# Design review: a minibinder against an Acetobacteraceae S4 domain protein

The target was an RNA-binding S4 domain-containing protein from Acetobacteraceae.

Target sequence: MSRRGARDVVGPREEAPQAQRLDLWLWHARFARSRNDCAEFIAAGQVRINRQRTVKAHAQVHLDDVLTLPSPDRRSVMVIRVAGFARRREGASAARMLYDVIPEIDEKHHT

Starting binder sequence: DTEYTYIVIHKGKEVPVFAELDDETGLWIFLYMEANGNIVEVDLHKGEYHVYVNYDHKGKKAFDTLEQIIAFALKVADAQ

All structures and outcomes described here were computed rather than measured, and remain plausible but untested predictions.

## 1. p.Phe30Tyr

The model suggested that p.Phe30Tyr left affinity for the target higher than before. On the binder's third strand, Phe30 had rested against target Trp27 and Arg89. Tyrosine kept both contacts and added a hydrogen bond to the Arg89 backbone, so its hydroxyl was a likely source of the gain.

Binder Glu20 also gained a salt bridge to target Arg89, while binder Glu41 settled against target Trp27 and moved its hydrogen bond from that residue to His28. Binder Glu3 lost its bond to the backbone of target Ala92. The edit was carried forward.

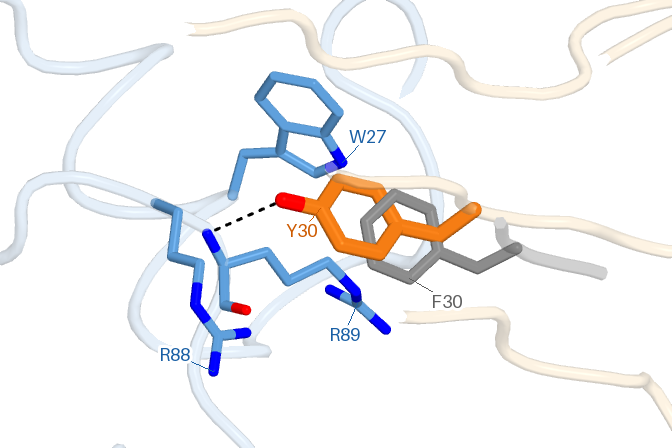
The p.Phe30Tyr edit, with the old side chain in gray, the new one in orange, and target Trp27, Arg88 and Arg89 in blue. Throughout, dashed lines are the polar contacts of just the one model drawn; the text goes by what most predictions agree on, which may be fewer bonds.

## 2. p.Ile9Thr + p.Phe18Pro

After p.Ile9Thr + p.Phe18Pro, predicted binding was better than that of the running best. Binder position 9 made no lasting target contact in either form. On the second strand, Phe18 had only grazed target Arg88 and Arg89, whereas proline sat against Arg88. Binder Glu3 switched its salt bridge from target Arg30 to Arg88. A closer fit around that arginine may have helped, but neither edit was tested alone. Both were carried forward.

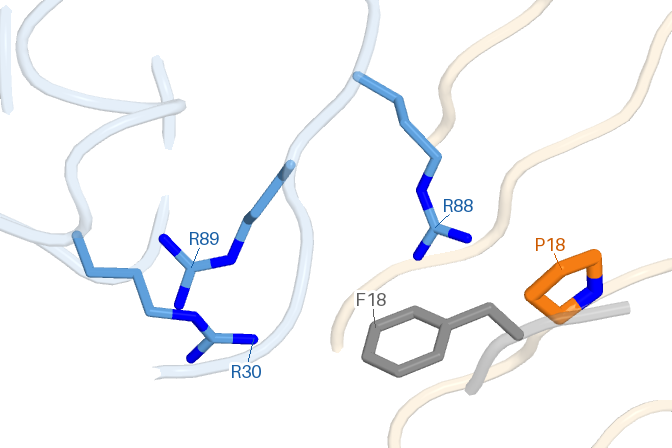
The p.Phe18Pro edit with target Arg30, Arg88 and Arg89.

## 3. p.Leu44Met

With p.Leu44Met included, the binder was expected to underperform the running best by a wide margin. Leu44, on the fourth strand, had only brushed target Ser34, and methionine found no steady partner. The binder shifted, with Glu3 and Pro18 leaving target Arg88 and the contacts around target Arg33 rearranging. Leucine's own contact could hardly explain this, so it may have supported the binder's fold. It was retained.

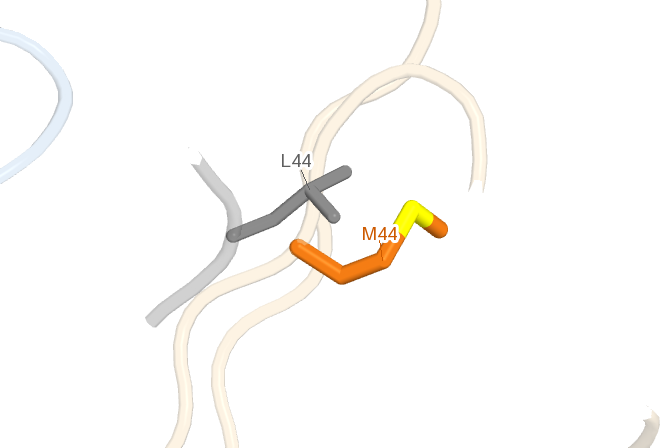
The p.Leu44Met edit, with no target residue near enough to draw.

## 4. p.Ile29Glu + p.Tyr32Glu

With p.Ile29Glu + p.Tyr32Glu, the binder was predicted to bind the target far less avidly. On the third strand, Ile29 had leaned on target Arg33 and Tyr32 on target Arg88. The variant could not be placed reliably. Acids might seem natural partners for arginines, but these positions may have needed nonpolar surface against the long side chains. Neither edit was kept.

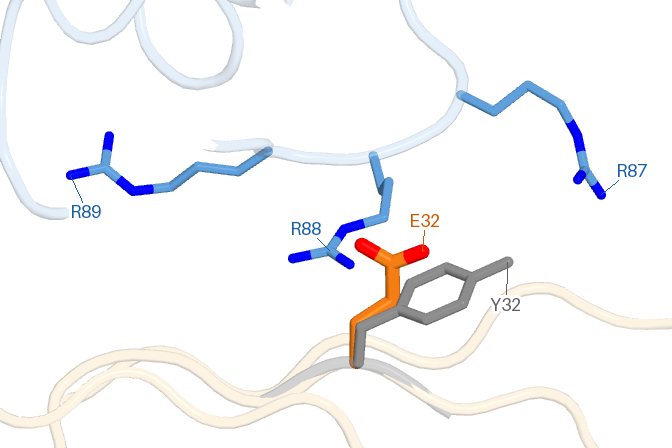
The p.Tyr32Glu edit overlaid on the earlier pose, with target Arg87, Arg88 and Arg89.

## 5. p.Glu20Asp

In the model, p.Glu20Asp greatly impaired binding. From the second strand, Glu20 had formed salt bridges to both target Arg30 and Arg89, while aspartate reached only Arg30. The binder shifted, and its Glu41 lost contact with target Trp27 and the hydrogen bond to His28. Since the charge was unchanged, the shorter reach was the likely cause. Glu20 stayed.

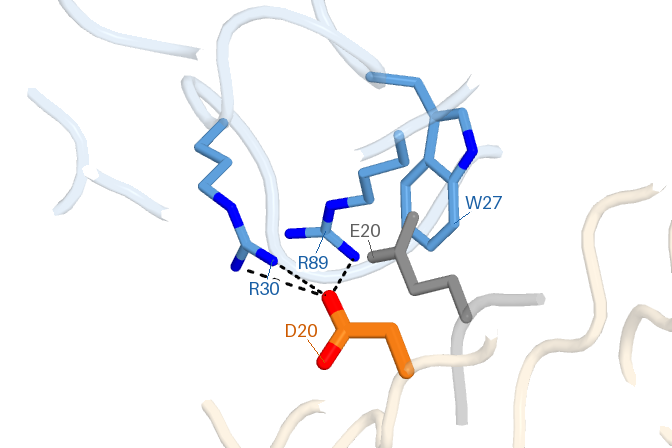
The p.Glu20Asp edit in the new pose, with the old binder overlaid and target Trp27, Arg30 and Arg89.

## 6. p.Tyr32Trp + p.Ile39Asp

The p.Tyr32Trp + p.Ile39Asp edits reduced predicted affinity for the target. Tryptophan still lay against target Arg88. On the fourth strand, Asp39 kept isoleucine's contact with target Arg87 and added a salt bridge, but binder Tyr55 came away from target His28. The extra charge pair apparently did not offset the cost of one or both replacements, and both were dropped.

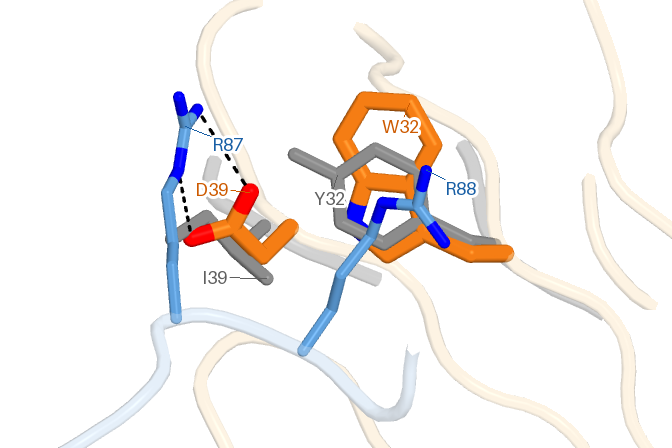
The p.Tyr32Trp + p.Ile39Asp edits with target Arg87 and Arg88.

## 7. p.His45Asn

The model suggested that p.His45Asn left affinity about where it was. His45, on the fourth strand, had hydrogen-bonded to target Ser34, Asp37 and Glu40. The smaller asparagine kept the Ser34 bond and the contact with target Asn36, suggesting that the bonds to the two acids contributed little. The edit was not adopted.

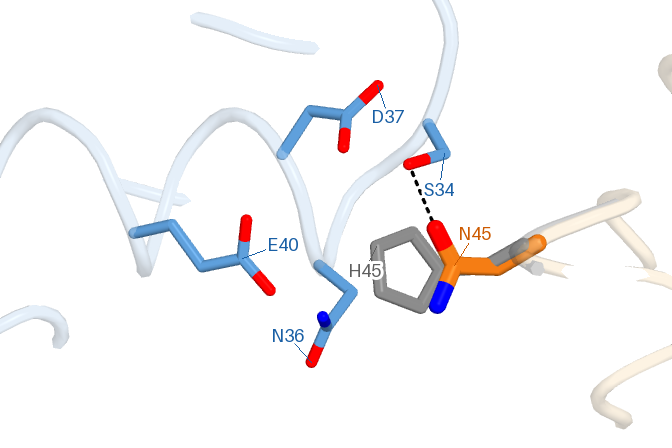
The p.His45Asn edit with target Ser34, Asn36, Asp37 and Glu40.

## 8. p.Tyr32Ile

After p.Tyr32Ile, computed binding was far worse than that of the running best. Isoleucine still touched target Arg88, but binder Glu3 and Pro18 lost that residue, and binder Glu20 lost its bridge to target Arg89. A flat ring may have positioned this arginine loop for its other partners in a way that a branched side chain could not. Tyr32 stayed.

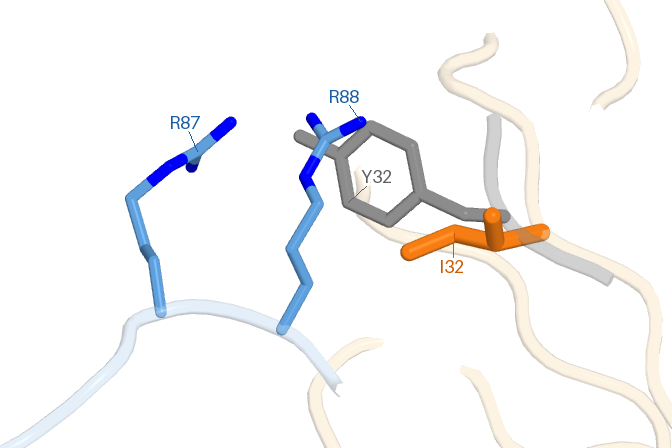
The p.Tyr32Ile edit with target Arg87 and Arg88.

## 9. p.Glu41Arg

As long as p.Glu41Arg was included, the binder was expected to fall far short of the running best. Glu41, on the fourth strand, had nestled among target Trp27, His28 and Arg88, hydrogen-bonding to His28 and the Arg89 backbone. No dependable arrangement emerged with arginine, which was probably too long, too positive or both for this arginine-lined site. The edit was discarded.

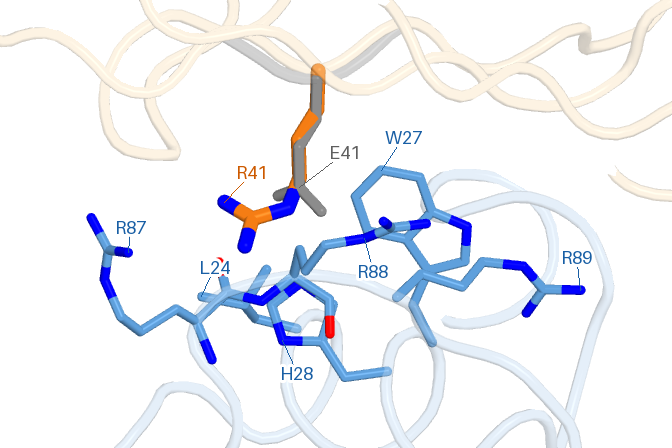
The p.Glu41Arg edit overlaid on the earlier pose, with target residues including Trp27, His28, Arg88 and Arg89.

## 10. p.Glu3Asp + p.Tyr32Glu

With p.Glu3Asp + p.Tyr32Glu, the modelled binder bound much less avidly. On the first strand, the shorter Asp3 lost the salt bridge to target Arg88. Binder Glu32 stayed against that arginine and formed its own bridge, yet the pose shifted and binder Ile29 left target Arg33. This fitted a preference for a ring at position 32, although either edit could have contributed. Neither was kept.

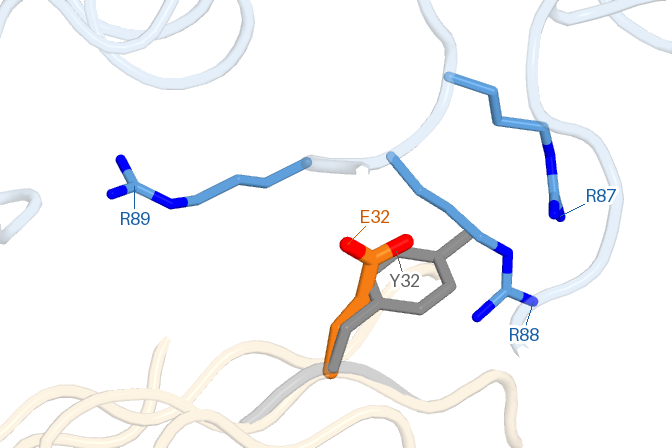
The p.Tyr32Glu edit in the new pose, with the old binder overlaid and target Arg87, Arg88 and Arg89.

## 11. p.Tyr32Phe + p.Glu41Gln

Together, p.Tyr32Phe + p.Glu41Gln made little difference to predicted binding. Phenylalanine preserved the ring contact with target Arg88, and glutamine kept the hydrogen bonds to target His28 and the Arg89 backbone, though binder Glu3 lost its salt bridge. Shape and hydrogen bonding therefore seemed to matter more than the hydroxyl at position 32 or the negative charge at 41. The running best was unchanged.

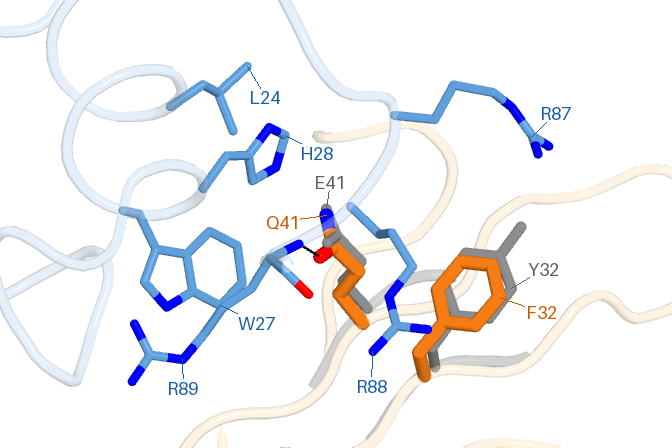
The p.Tyr32Phe + p.Glu41Gln edits, with target residues including Trp27, His28, Arg88 and Arg89.

## 12. p.Leu21Tyr + p.His50Asn

The p.Leu21Tyr + p.His50Asn edits were roughly neutral for predicted affinity. Position 21, on the second strand, had no steady target contact before or after, and position 50, on the fifth, only skimmed target Asn36 in both forms. Both appeared peripheral to the interface, and neither edit was adopted.

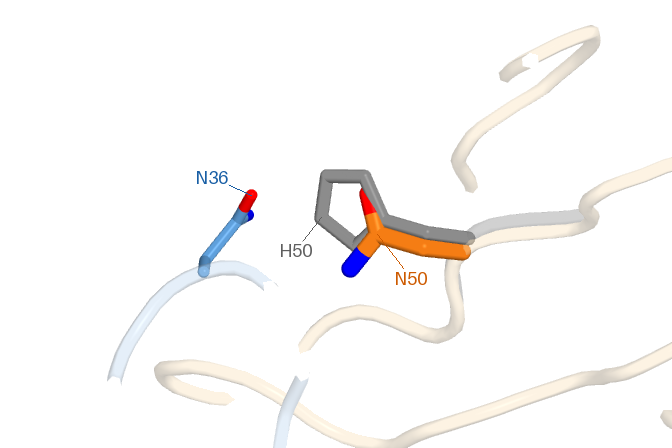
The p.His50Asn edit with target Asn36.

## 13. p.Glu34Leu + p.Tyr55Arg

The model suggested that p.Glu34Leu + p.Tyr55Arg left affinity far lower than before. Leucine removed the third strand's salt bridge to target Arg87. In a binder loop, Tyr55 had lain against target Leu24, His28 and Arg87, with hydrogen bonds to Arg35 and the Arg87 backbone. The variant docked differently, with its Arg55 bonding to the backbone of target Ala29 and Arg30. Losing the acid, the ring or both may have released the original site. Both edits were dropped.

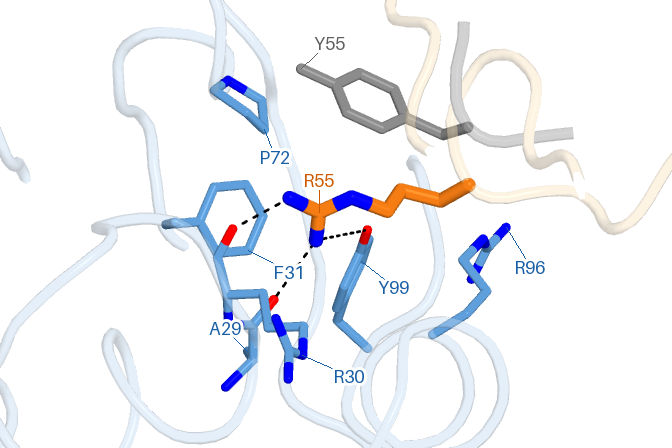
The p.Tyr55Arg edit in the new pose, with the old binder overlaid and target residues including Ala29, Arg30 and Arg96.

## 14. p.Asp43Ser

After p.Asp43Ser, predicted binding was much worse than that of the running best. On the fourth strand, Asp43 had touched target Trp27 and Ser34 and hydrogen-bonded to the Arg35 backbone. Serine kept only the Trp27 contact, and binder Glu41 fitted less closely against target His28 and Arg88. Carboxylates suit the exposed backbone amides at the start of a helix, a role that the short, neutral serine probably could not fill here. Asp43 stayed.

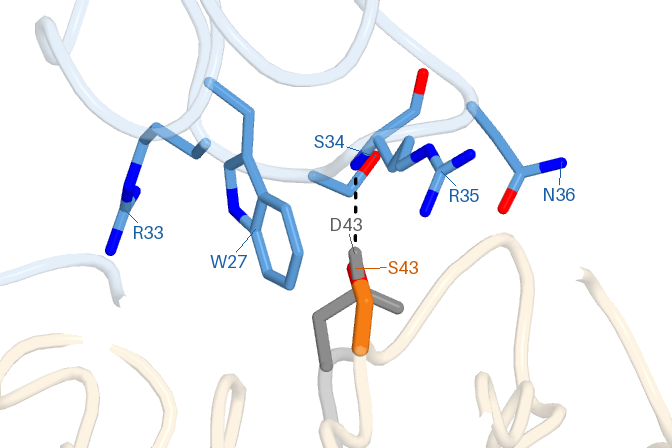
The p.Asp43Ser edit, with target residues including Trp27, Ser34 and Arg35.

## 15. p.Pro18Ile

With p.Pro18Ile included, the binder was expected to track the running best closely. Isoleucine made only glancing contact with target Arg88, so proline's closer fit seemed dispensable. The gain in variant 2 may instead have come from removing phenylalanine or from the edit at position 9. Pro18 was retained.

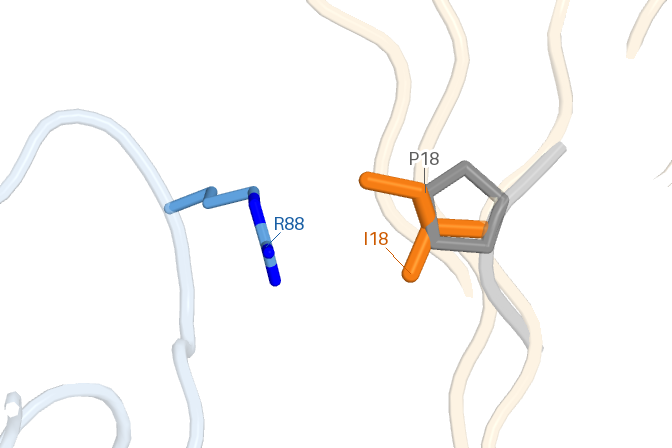
The p.Pro18Ile edit with target Arg88.

## 16. p.Asp1Glu + p.Glu41Asp

With p.Asp1Glu + p.Glu41Asp, the binder was predicted to bind far less avidly. Its first residue lost only a faint contact with target Arg33. Binder Asp41, however, left the site around target Trp27 and His28 for a salt bridge to Arg35. The binder shifted, pulling its Glu3 and Pro18 off target Arg88. Shortening position 41 was the likelier cause, though it was not isolated. Neither edit was kept.

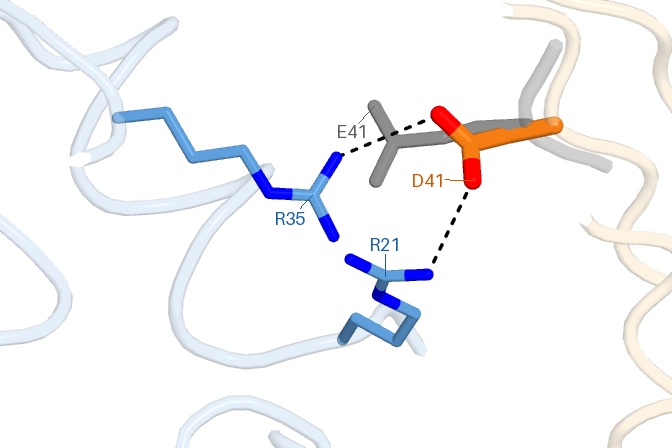
The p.Glu41Asp edit in the new pose, with the old binder overlaid and target Arg21 and Arg35.

## 17. p.Asp1Ser + p.Leu44Ala

In the model, p.Asp1Ser + p.Leu44Ala severely impaired binding. Binder Asp1 and Leu44 had only lightly touched target Arg33 and Ser34, respectively, yet the variant had no trustworthy placement. Those contacts did not explain the loss, although a structural role for Leu44 would fit both this result and variant 3. Both edits were discarded.

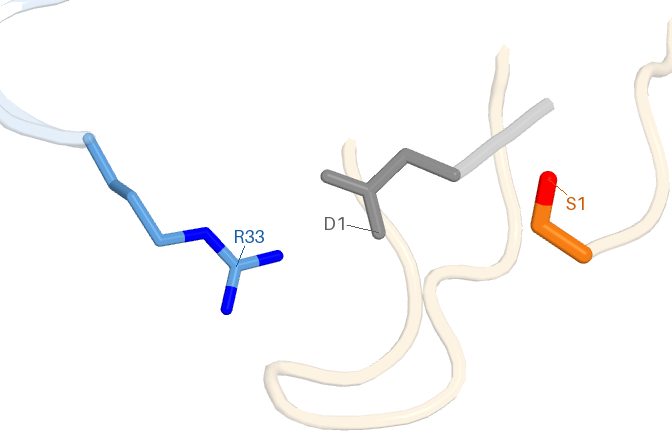
The p.Asp1Ser edit overlaid on the earlier pose, with target Arg33.

## 18. p.Glu34Trp + p.Asp43Tyr

The p.Glu34Trp + p.Asp43Tyr edits sharply reduced predicted affinity. Bulky rings replaced the acids that had engaged target Arg87 and the Arg35 backbone, and the model could not settle on a convincing complex. Losing Asp43 had already proved costly in variant 14, but crowding or the loss of Glu34 could also have contributed. Neither edit was kept.

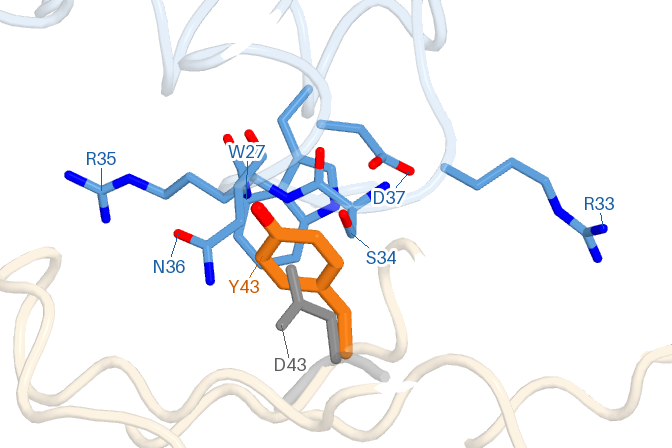
The p.Asp43Tyr edit overlaid on the earlier pose, with target residues including Trp27, Ser34 and Arg35.

## The resulting design and what the predictions favored

The overall best was variant 2, carrying p.Ile9Thr + p.Phe18Pro + p.Phe30Tyr. It was predicted to bind far better than the starting design, with a confidently modelled interface.

Final binder sequence: DTEYTYIVTHKGKEVPVPAELDDETGLWIYLYMEANGNIVEVDLHKGEYHVYVNYDHKGKKAFDTLEQIIAFALKVADAQ

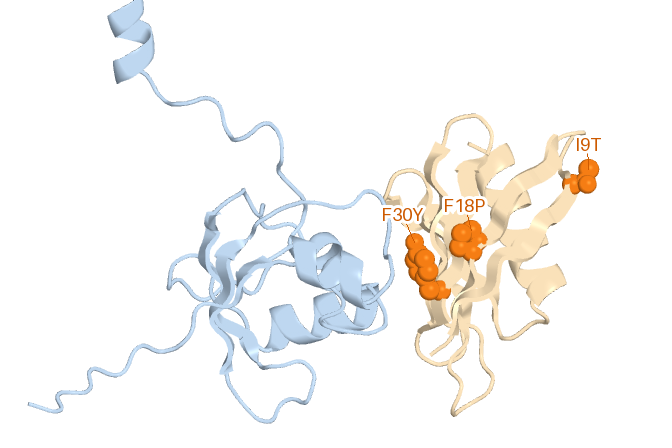
The final complex, with the target in pale blue, the binder in pale orange and the side chains changed from the start as orange spheres.

The predictions favored a binder sheet that met the target's Trp27, His28 and surrounding arginines with aromatic rings and polar side chains of suitable length. Tyrosine was preferred to phenylalanine at binder position 30, where it reached the target Arg89 backbone, and either ring served at 32, against target Arg88. The favored polar residues were glutamate at 20 to span target Arg30 and Arg89, glutamate or glutamine at 41 for target His28 and the Arg89 backbone, and aspartate at 43 for the target Arg35 backbone.

Binder Leu44 was worth preserving despite its minimal contact. Ile29, Glu34 and Tyr55 also looked worth keeping in the binder, though only paired edits tested them, while positions 18, 21, 45 and 50 tolerated the alternatives tried against the running best. The predictions argued against shortening the side chains at 20, 41 or 43, placing arginine at 41, or removing the ring at 32. Although the target surface was rich in arginine, none of the variants that replaced a nonpolar or aromatic contact with an acid improved predicted binding.